Reading the interface of a nanobody against Migration and invasion enhancer 1

The starting design is a nanobody that reaches across a helix and neighbouring strands of its target, Migration and invasion enhancer 1 from Tephritidae. Every structure and outcome here is a model's prediction, plausible but untested by experiment.

Target sequence: MENLNKISTAMGKSIQVDVEHCGLCAAHARQCRSLQKYIMNEQPDTDLVCRAGRRGSFEVVINGMLVHSKLQTQAFPSQDDILQRVKNVQAGLPPNYIKAENICTLM

Starting nanobody: QVQLVESGGGSVQAGGSLRLSCAASGSISNLAYTGWYRQAPGKQRELVAAIFSDGDTYYADFVKGRFTISRDNAKNTVYLQMNSLKPEDTAVYYCKAIVLSRGNGRYRDVYWGQGTQVTVSS

A model of the two together, with the target as the first chain:
């Protein structure tokens, strides 16, 4: 019983990604599906769900932490950026963690 | 309470076919996602195929058109038709289902089956 609750993320625990997107726009739903397929293929232990919500939204939440807001930025997120944030959380790091070597290459 | 029961696994020779079934016990009304995963000995679990609430599908690159996922909503059952099987398809196959609560709540229920063995001999 306790072993099932403490099994590694590969068996019983996963990273939860919730994406709220505009319910009025087919394009937002397509963006969410595309992100969902990409993230879940790259990280099978990550469960991403798409939910229709506020007009103009594309809000990405990882384990309860908001990591991207289209309502605030007026832009869709980069899929690779979201993937990196999921990988950070998988490794026990903050979602916005950036390795020092990557800071230099982000010029 | 909902349980997923996989069936249809077994042993086949290379080039053969199997159809896996993932049947949900009980009534599920808001099925957002059903995916088939596999895990071979000594390897990490990997996504094989998925079907979403709107009927859209996804297949991993290694499937290369050999597998087809489908859903029968009346039976709460998802199928994986596996054709042209290769020895490297040997693994335990698991289904996962994600069921959303009604409305905009954050609640989701994640269910895993216990797995069904697929063995493909050369």

Residues are numbered sequentially along each chain, without an antibody numbering scheme. The binder's CDR2 loop lies along the target helix, with F52 resting against target R33, Q36 and K37. Binder D54 and D56 form salt bridges with target R33 and K37, and binder Y58 hydrogen-bonds to target N41. CDR3 covers the strands, where binder K96 pairs with target D47 and binder R108 with target D18.

Each variant is built on the best design so far, the incumbent, and compared with it. Edits always refer to the binder.

What does T57→P / R108→K do? Predicted affinity is much lower, and the model finds no reliable placement. In CDR3, R108 had also hydrogen-bonded to the backbone of target V17 and D47, while the backbone of T57 in CDR2 bonded to target K37. Lysine keeps the charge but lacks arginine's branched set of donors, and proline restricts the backbone, so either could be responsible.

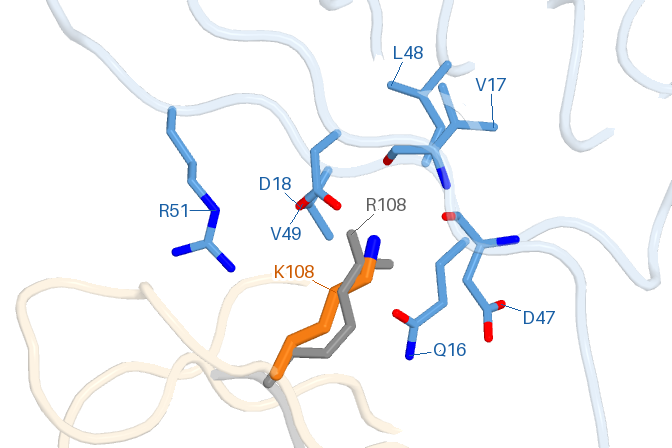
R108→K, overlaid on the incumbent's pose near target D18 and D47, with the old side chain gray, the new one orange and target residues blue. In every panel, a dashed line is a polar contact in that particular model; only those that persist from model to model count as bonds in the text.

How does R106→M / V110→L fare in CDR3? It is a far poorer predicted binder, with no dependable pose. R106 only grazed target R51, and V110 only grazed target D47, so the contacts do not explain the drop.

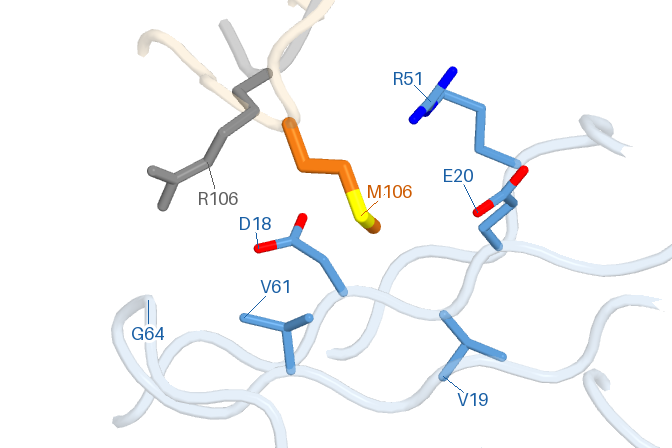
R106→M near target D18, E20 and R51.

What follows from K96→E / R108→V? Predicted affinity decreases sharply, and the pose becomes uncertain. Both CDR3 residues formed salt bridges, K96 with target D47 and R108 with target D18. Glutamate would be expected to repel D47, and valine has neither arginine's reach nor its charge.

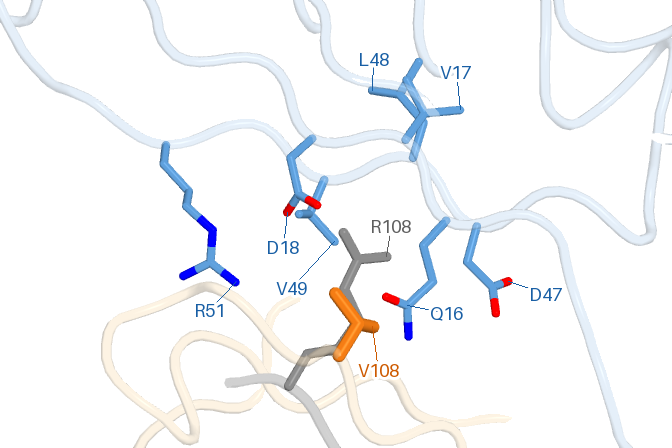
R108→V, overlaid on the incumbent's pose near target Q16, D18 and D47.

What about Y33→R / L100→I? Predicted affinity is about the same, and the incumbent stays. The new CDR1 arginine leans on target M40 as the tyrosine did and adds a salt bridge to target D47. In CDR3, isoleucine keeps leucine's contact with target V49. The extra bridge brings no evident net gain, perhaps because binder K96 already pairs with that acid.

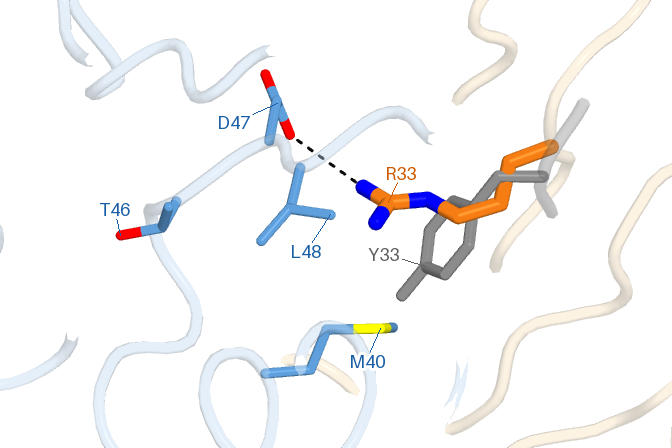
Y33→R near target M40 and D47.

Where does T57→G / V110→R lead? To a much lower predicted affinity, without a trustworthy pose. Glycine could in principle keep the backbone bond to target K37, but may loosen CDR2. Arginine puts a long, charged chain where valine only brushed target D47, and the two effects cannot be separated.

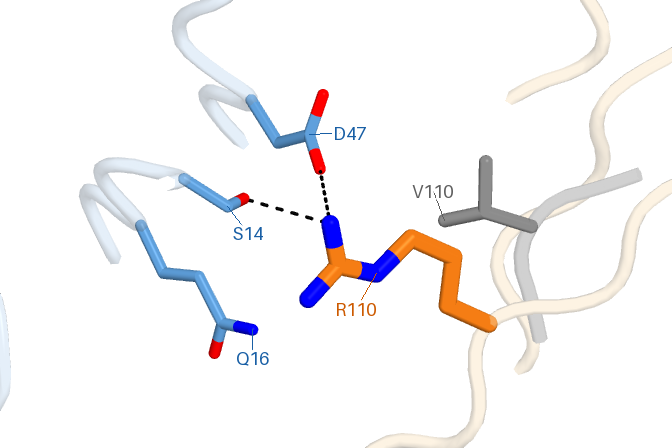
V110→R near target S14, Q16 and D47.

How does CDR2 respond to S53→G / D54→Y? The variant is a much poorer predicted binder and has no settled placement. S53 hardly met target R33, but D54 formed a salt bridge with it. Tyrosine cannot supply that negative charge, which is a plausible cause, though glycine may also make the loop too flexible.

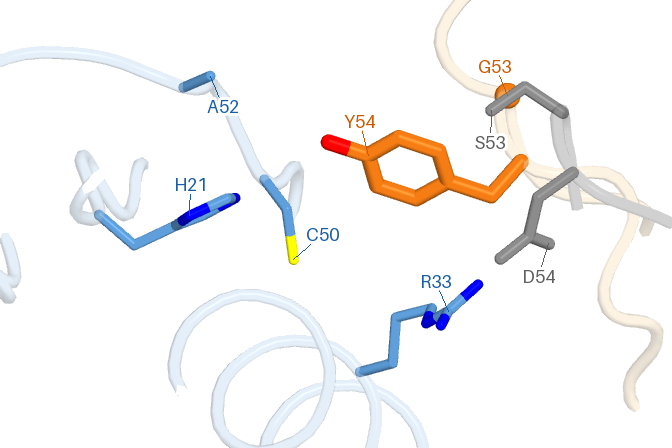
S53→G / D54→Y near target H21 and R33.

What happens with I98→W / L100→Y? Predicted affinity decreases steeply, and no reliable pose emerges. These CDR3 side chains lay against target D47 and V49 respectively. Large aromatic rings may simply not fit against the strand.

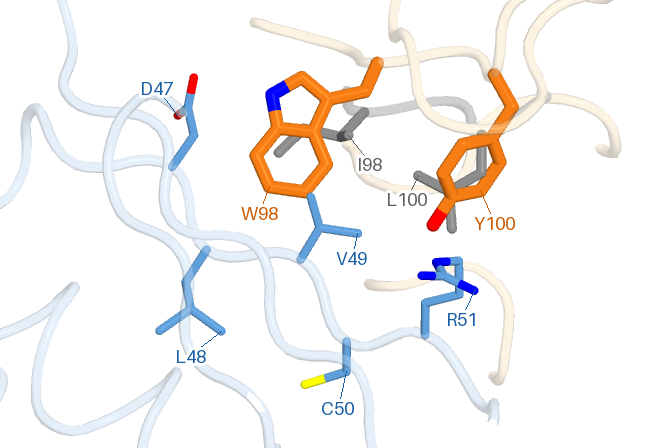
I98→W / L100→Y near target D47, V49 and R51.

What is the effect of F52→Q / N104→S? Predicted affinity is far lower, with the placement left in doubt. N104 in CDR3 had no lasting target contact, whereas F52 covered target R33, Q36 and K37. Such long polar side chains have hydrocarbon stems that suit a nonpolar ring, so losing the ring is the likelier cause.

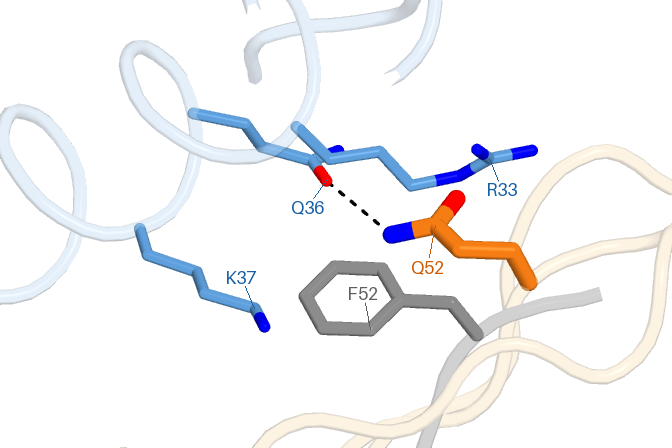
F52→Q near target R33, Q36 and K37.

How does Y33→V / Y58→N compare? Predicted affinity is much higher, and this variant becomes the incumbent. Valine only skims target M40, which the CDR1 tyrosine had pressed against. In CDR2, asparagine keeps the contact with target K37 and the hydrogen bond to target N41, but no longer rests against N41. Smaller side chains may let the binder settle better on the helix, where binder F52 now also reaches M40. Neither edit can be credited alone.

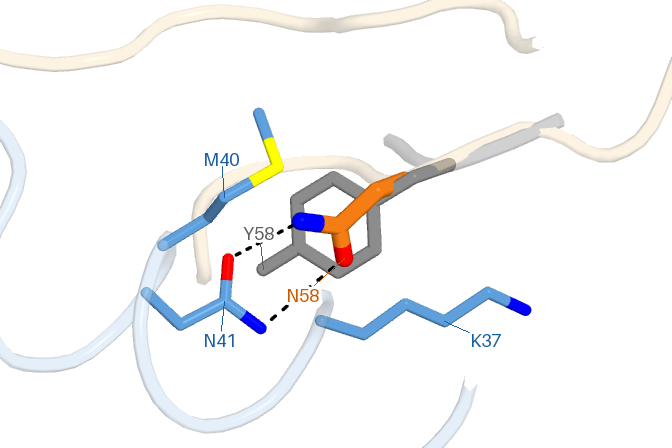
Y58→N near target K37, M40 and N41.

What comes of D56→W / V110→Y? The result is a far poorer predicted binder that the model cannot place with assurance. Tryptophan removes the acid that paired with target K37, and tyrosine adds bulk at the fringe of target D47. The lost charge is a reasonable suspect, though it is not isolated.

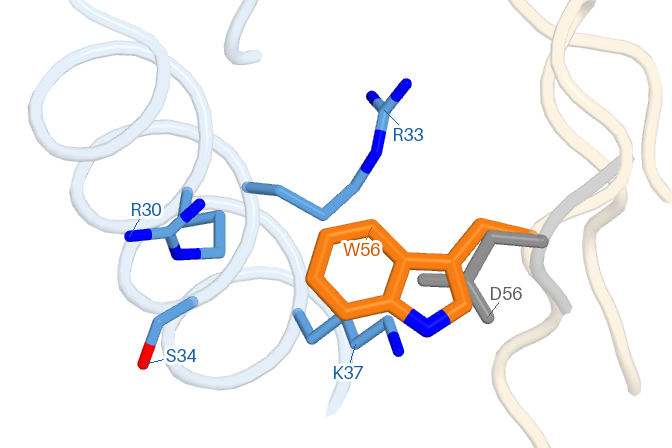
D56→W, overlaid on the incumbent's pose near target R33 and K37.

And R108→L / V110→H? Predicted affinity decreases greatly, again without a dependable pose. Leucine might mimic arginine's contact with target Q16 and V49, but it cannot bridge to target D18 or donate side-chain hydrogen bonds to the target backbone. Histidine's effect beside target D47 is unknown.

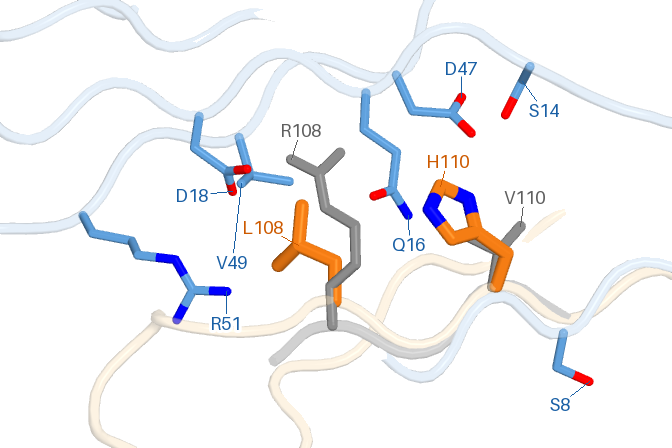
R108→L / V110→H, overlaid on the incumbent's pose near target Q16, D18 and D47.

What does F52→Y / Y59→F change? Predicted affinity is much lower. The tyrosine at 52 still lies against target R33, Q36 and K37 but loses target M40, while position 59 stays in faint contact with target N41. The added hydroxyl may be unwelcome against the helix, although the contacts shift little for so large a drop.

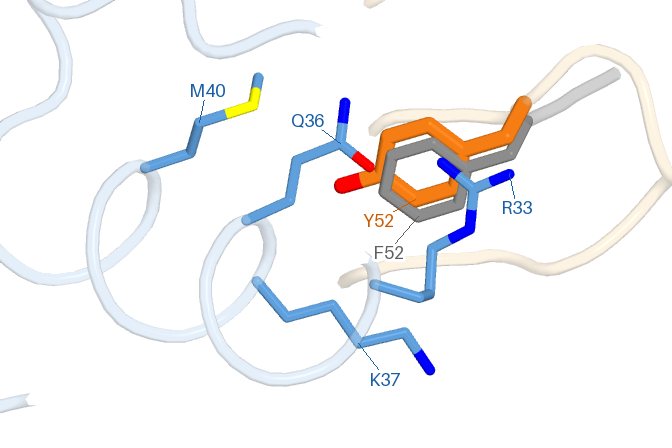
F52→Y near target R33, Q36, K37 and M40.

How about R108→Y / V110→N? This is a much poorer predicted binder, with no credible placement. Tyrosine's hydroxyl cannot replace both arginine's salt bridge to target D18 and its bonds to the target backbone. Together with the lysine, valine and leucine variants, this suggests a need for arginine itself, though each carried a second edit.

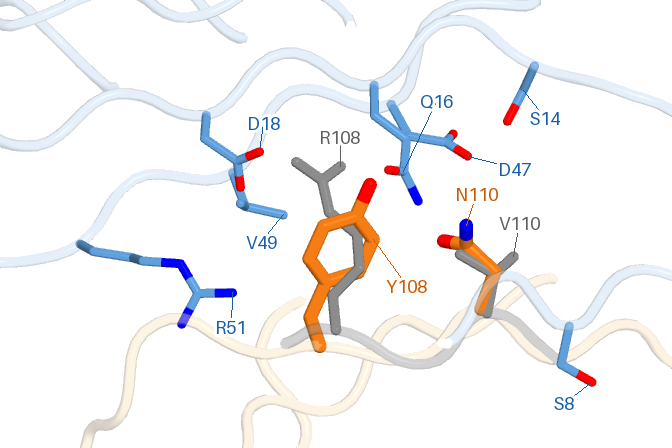
R108→Y / V110→N, overlaid on the incumbent's pose near target D18, D47 and V49.

What results from V99→Y / Y107→F in CDR3? Predicted affinity increases, and both edits are carried forward. Position 99 has no persistent target contact before or after, and position 107 keeps its backbone hydrogen bond to target R51. The contacts leave the gain unexplained; a change in how the loop supports itself is one possibility.

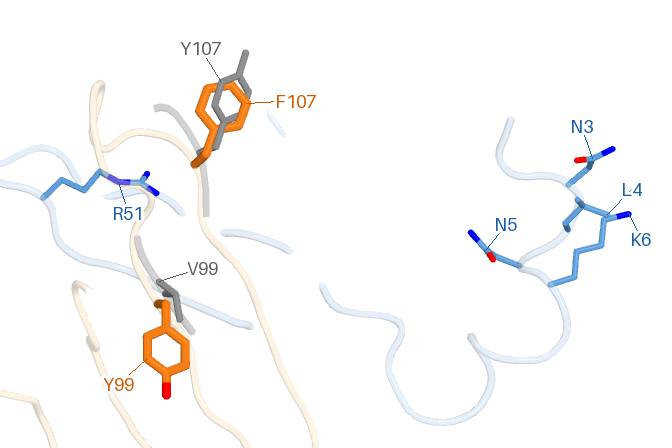
V99→Y / Y107→F near target N3, L4, N5, K6 and R51.

How does F52→Y / R106→H turn out? Predicted affinity is far lower. This time the tyrosine keeps all of phenylalanine's contacts, but nearby binder A50 loses touch with target M40. Histidine still grazes target R51 while giving up arginine's slight contact with target D18. Both variants with tyrosine at 52 lose some contact with M40, hinting that the hydroxyl disturbs the fit there.

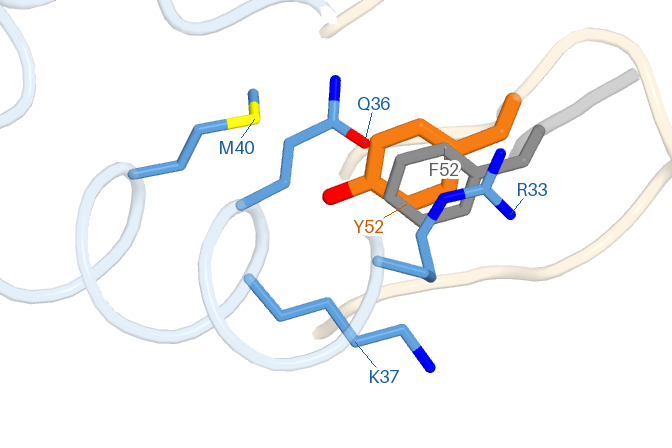
F52→Y near target R33, Q36, K37 and M40.

What do I98→T / G105→S bring? They give a better predicted binder, which takes over as the incumbent. Threonine still sits against target D47 and adds a hydrogen bond that isoleucine could not make. Binder K96 now also nestles against D47, and binder R108 gains a salt bridge to it. Serine keeps glycine's backbone bond to target R51. The new contacts point to threonine, though serine may help shape the loop.

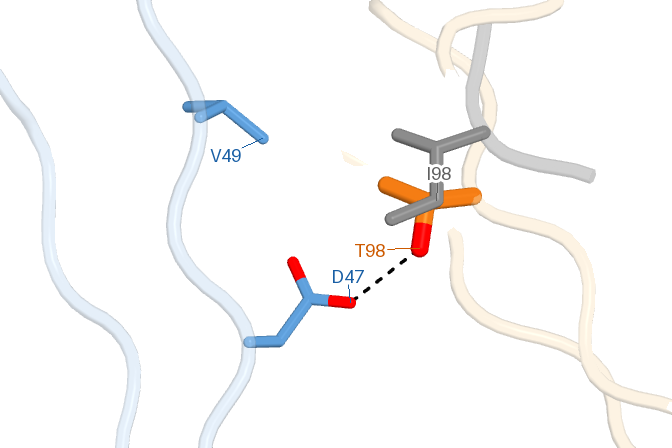
I98→T near target D47 and V49.

What is the outcome of K96→H / R106→E? Predicted affinity decreases markedly, and the pose is no longer reliable. Histidine is shorter than lysine and mostly uncharged, so it probably cannot hold the salt bridge to target D47. R106 had bonded to target R51 through its backbone, and glutamate there might disturb the loop or repel nearby target D18.

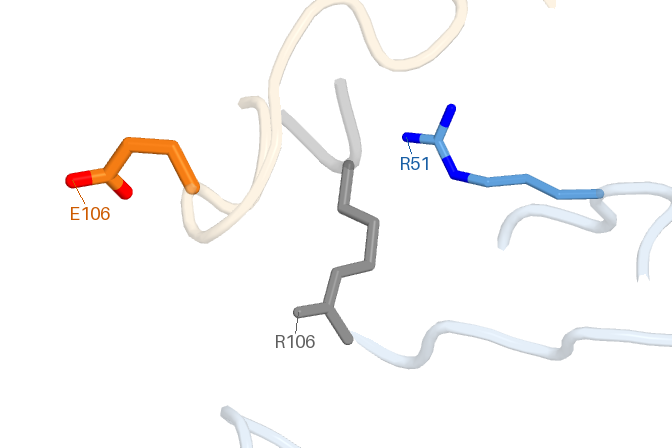
R106→E, overlaid on the incumbent's pose near target R51.

How does T98→H / Y111→S perform? It is a far poorer predicted binder, lacking a well-defined placement. Histidine can hydrogen-bond, but like tryptophan earlier it may be too bulky beside target D47. Y111 had no regular target contact, so any cost from serine would probably be indirect.

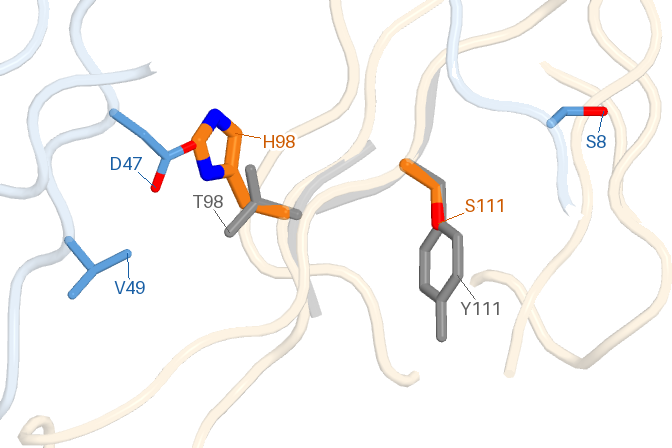
T98→H / Y111→S, overlaid on the incumbent's pose near target S8, D47 and V49.

The best design overall carries Y33→V / Y58→N, V99→Y / Y107→F and I98→T / G105→S. Its predicted affinity is much higher than that of the starting nanobody, and the model is confident of its interface.

Final nanobody: QVQLVESGGGSVQAGGSLRLSCAASGSISNLAVTGWYRQAPGKQRELVAAIFSDGDTNYADFVKGRFTISRDNAKNTVYLQMNSLKPEDTAVYYCKATYLSRGNSRFRDVYWGQGTQVTVSS

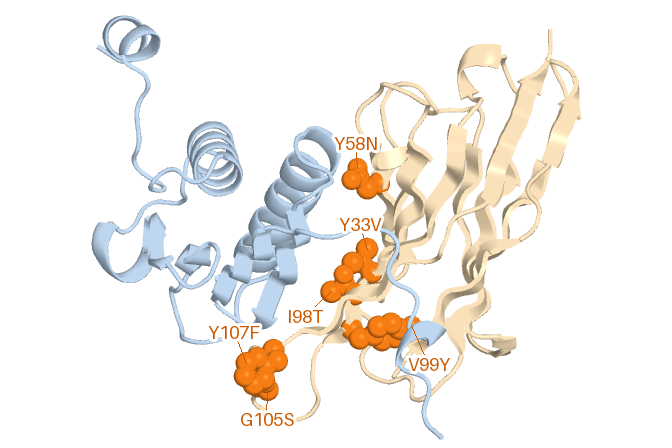
The final complex, with the target pale blue, the binder pale orange and side chains that differ from the start shown as orange spheres.

Because every variant pairs two edits, preferences at single positions are inferences. On the target helix, the predictions favor phenylalanine at binder 52, aspartates at 54 and 56 facing target R33 and K37, and threonine at 57. They also favor the compact pair of valine at 33 and asparagine at 58, the latter bonding to target N41.

On the strands, the predictions favor surrounding target D47 with lysine at binder 96, a small hydrogen-bonding threonine at 98 and arginine at 108, which also engages target D18 and the target backbone. Leucine or isoleucine at binder 100 suits target V49, and the backbone of binder 105 to 107 holds target R51. Framework residues complete the surface, with binder R45, Y94 and W112 against target M11 and binder L47 against target M40 and N41.

The predictions argue against removing the paired charges, placing rings at binder 98 or 100, and making even conservative swaps such as tyrosine at 52 or lysine at 108. Binder R106 and V110 also seem best left alone: their side chains make little target contact, yet every variant that changes either is a much poorer predicted binder.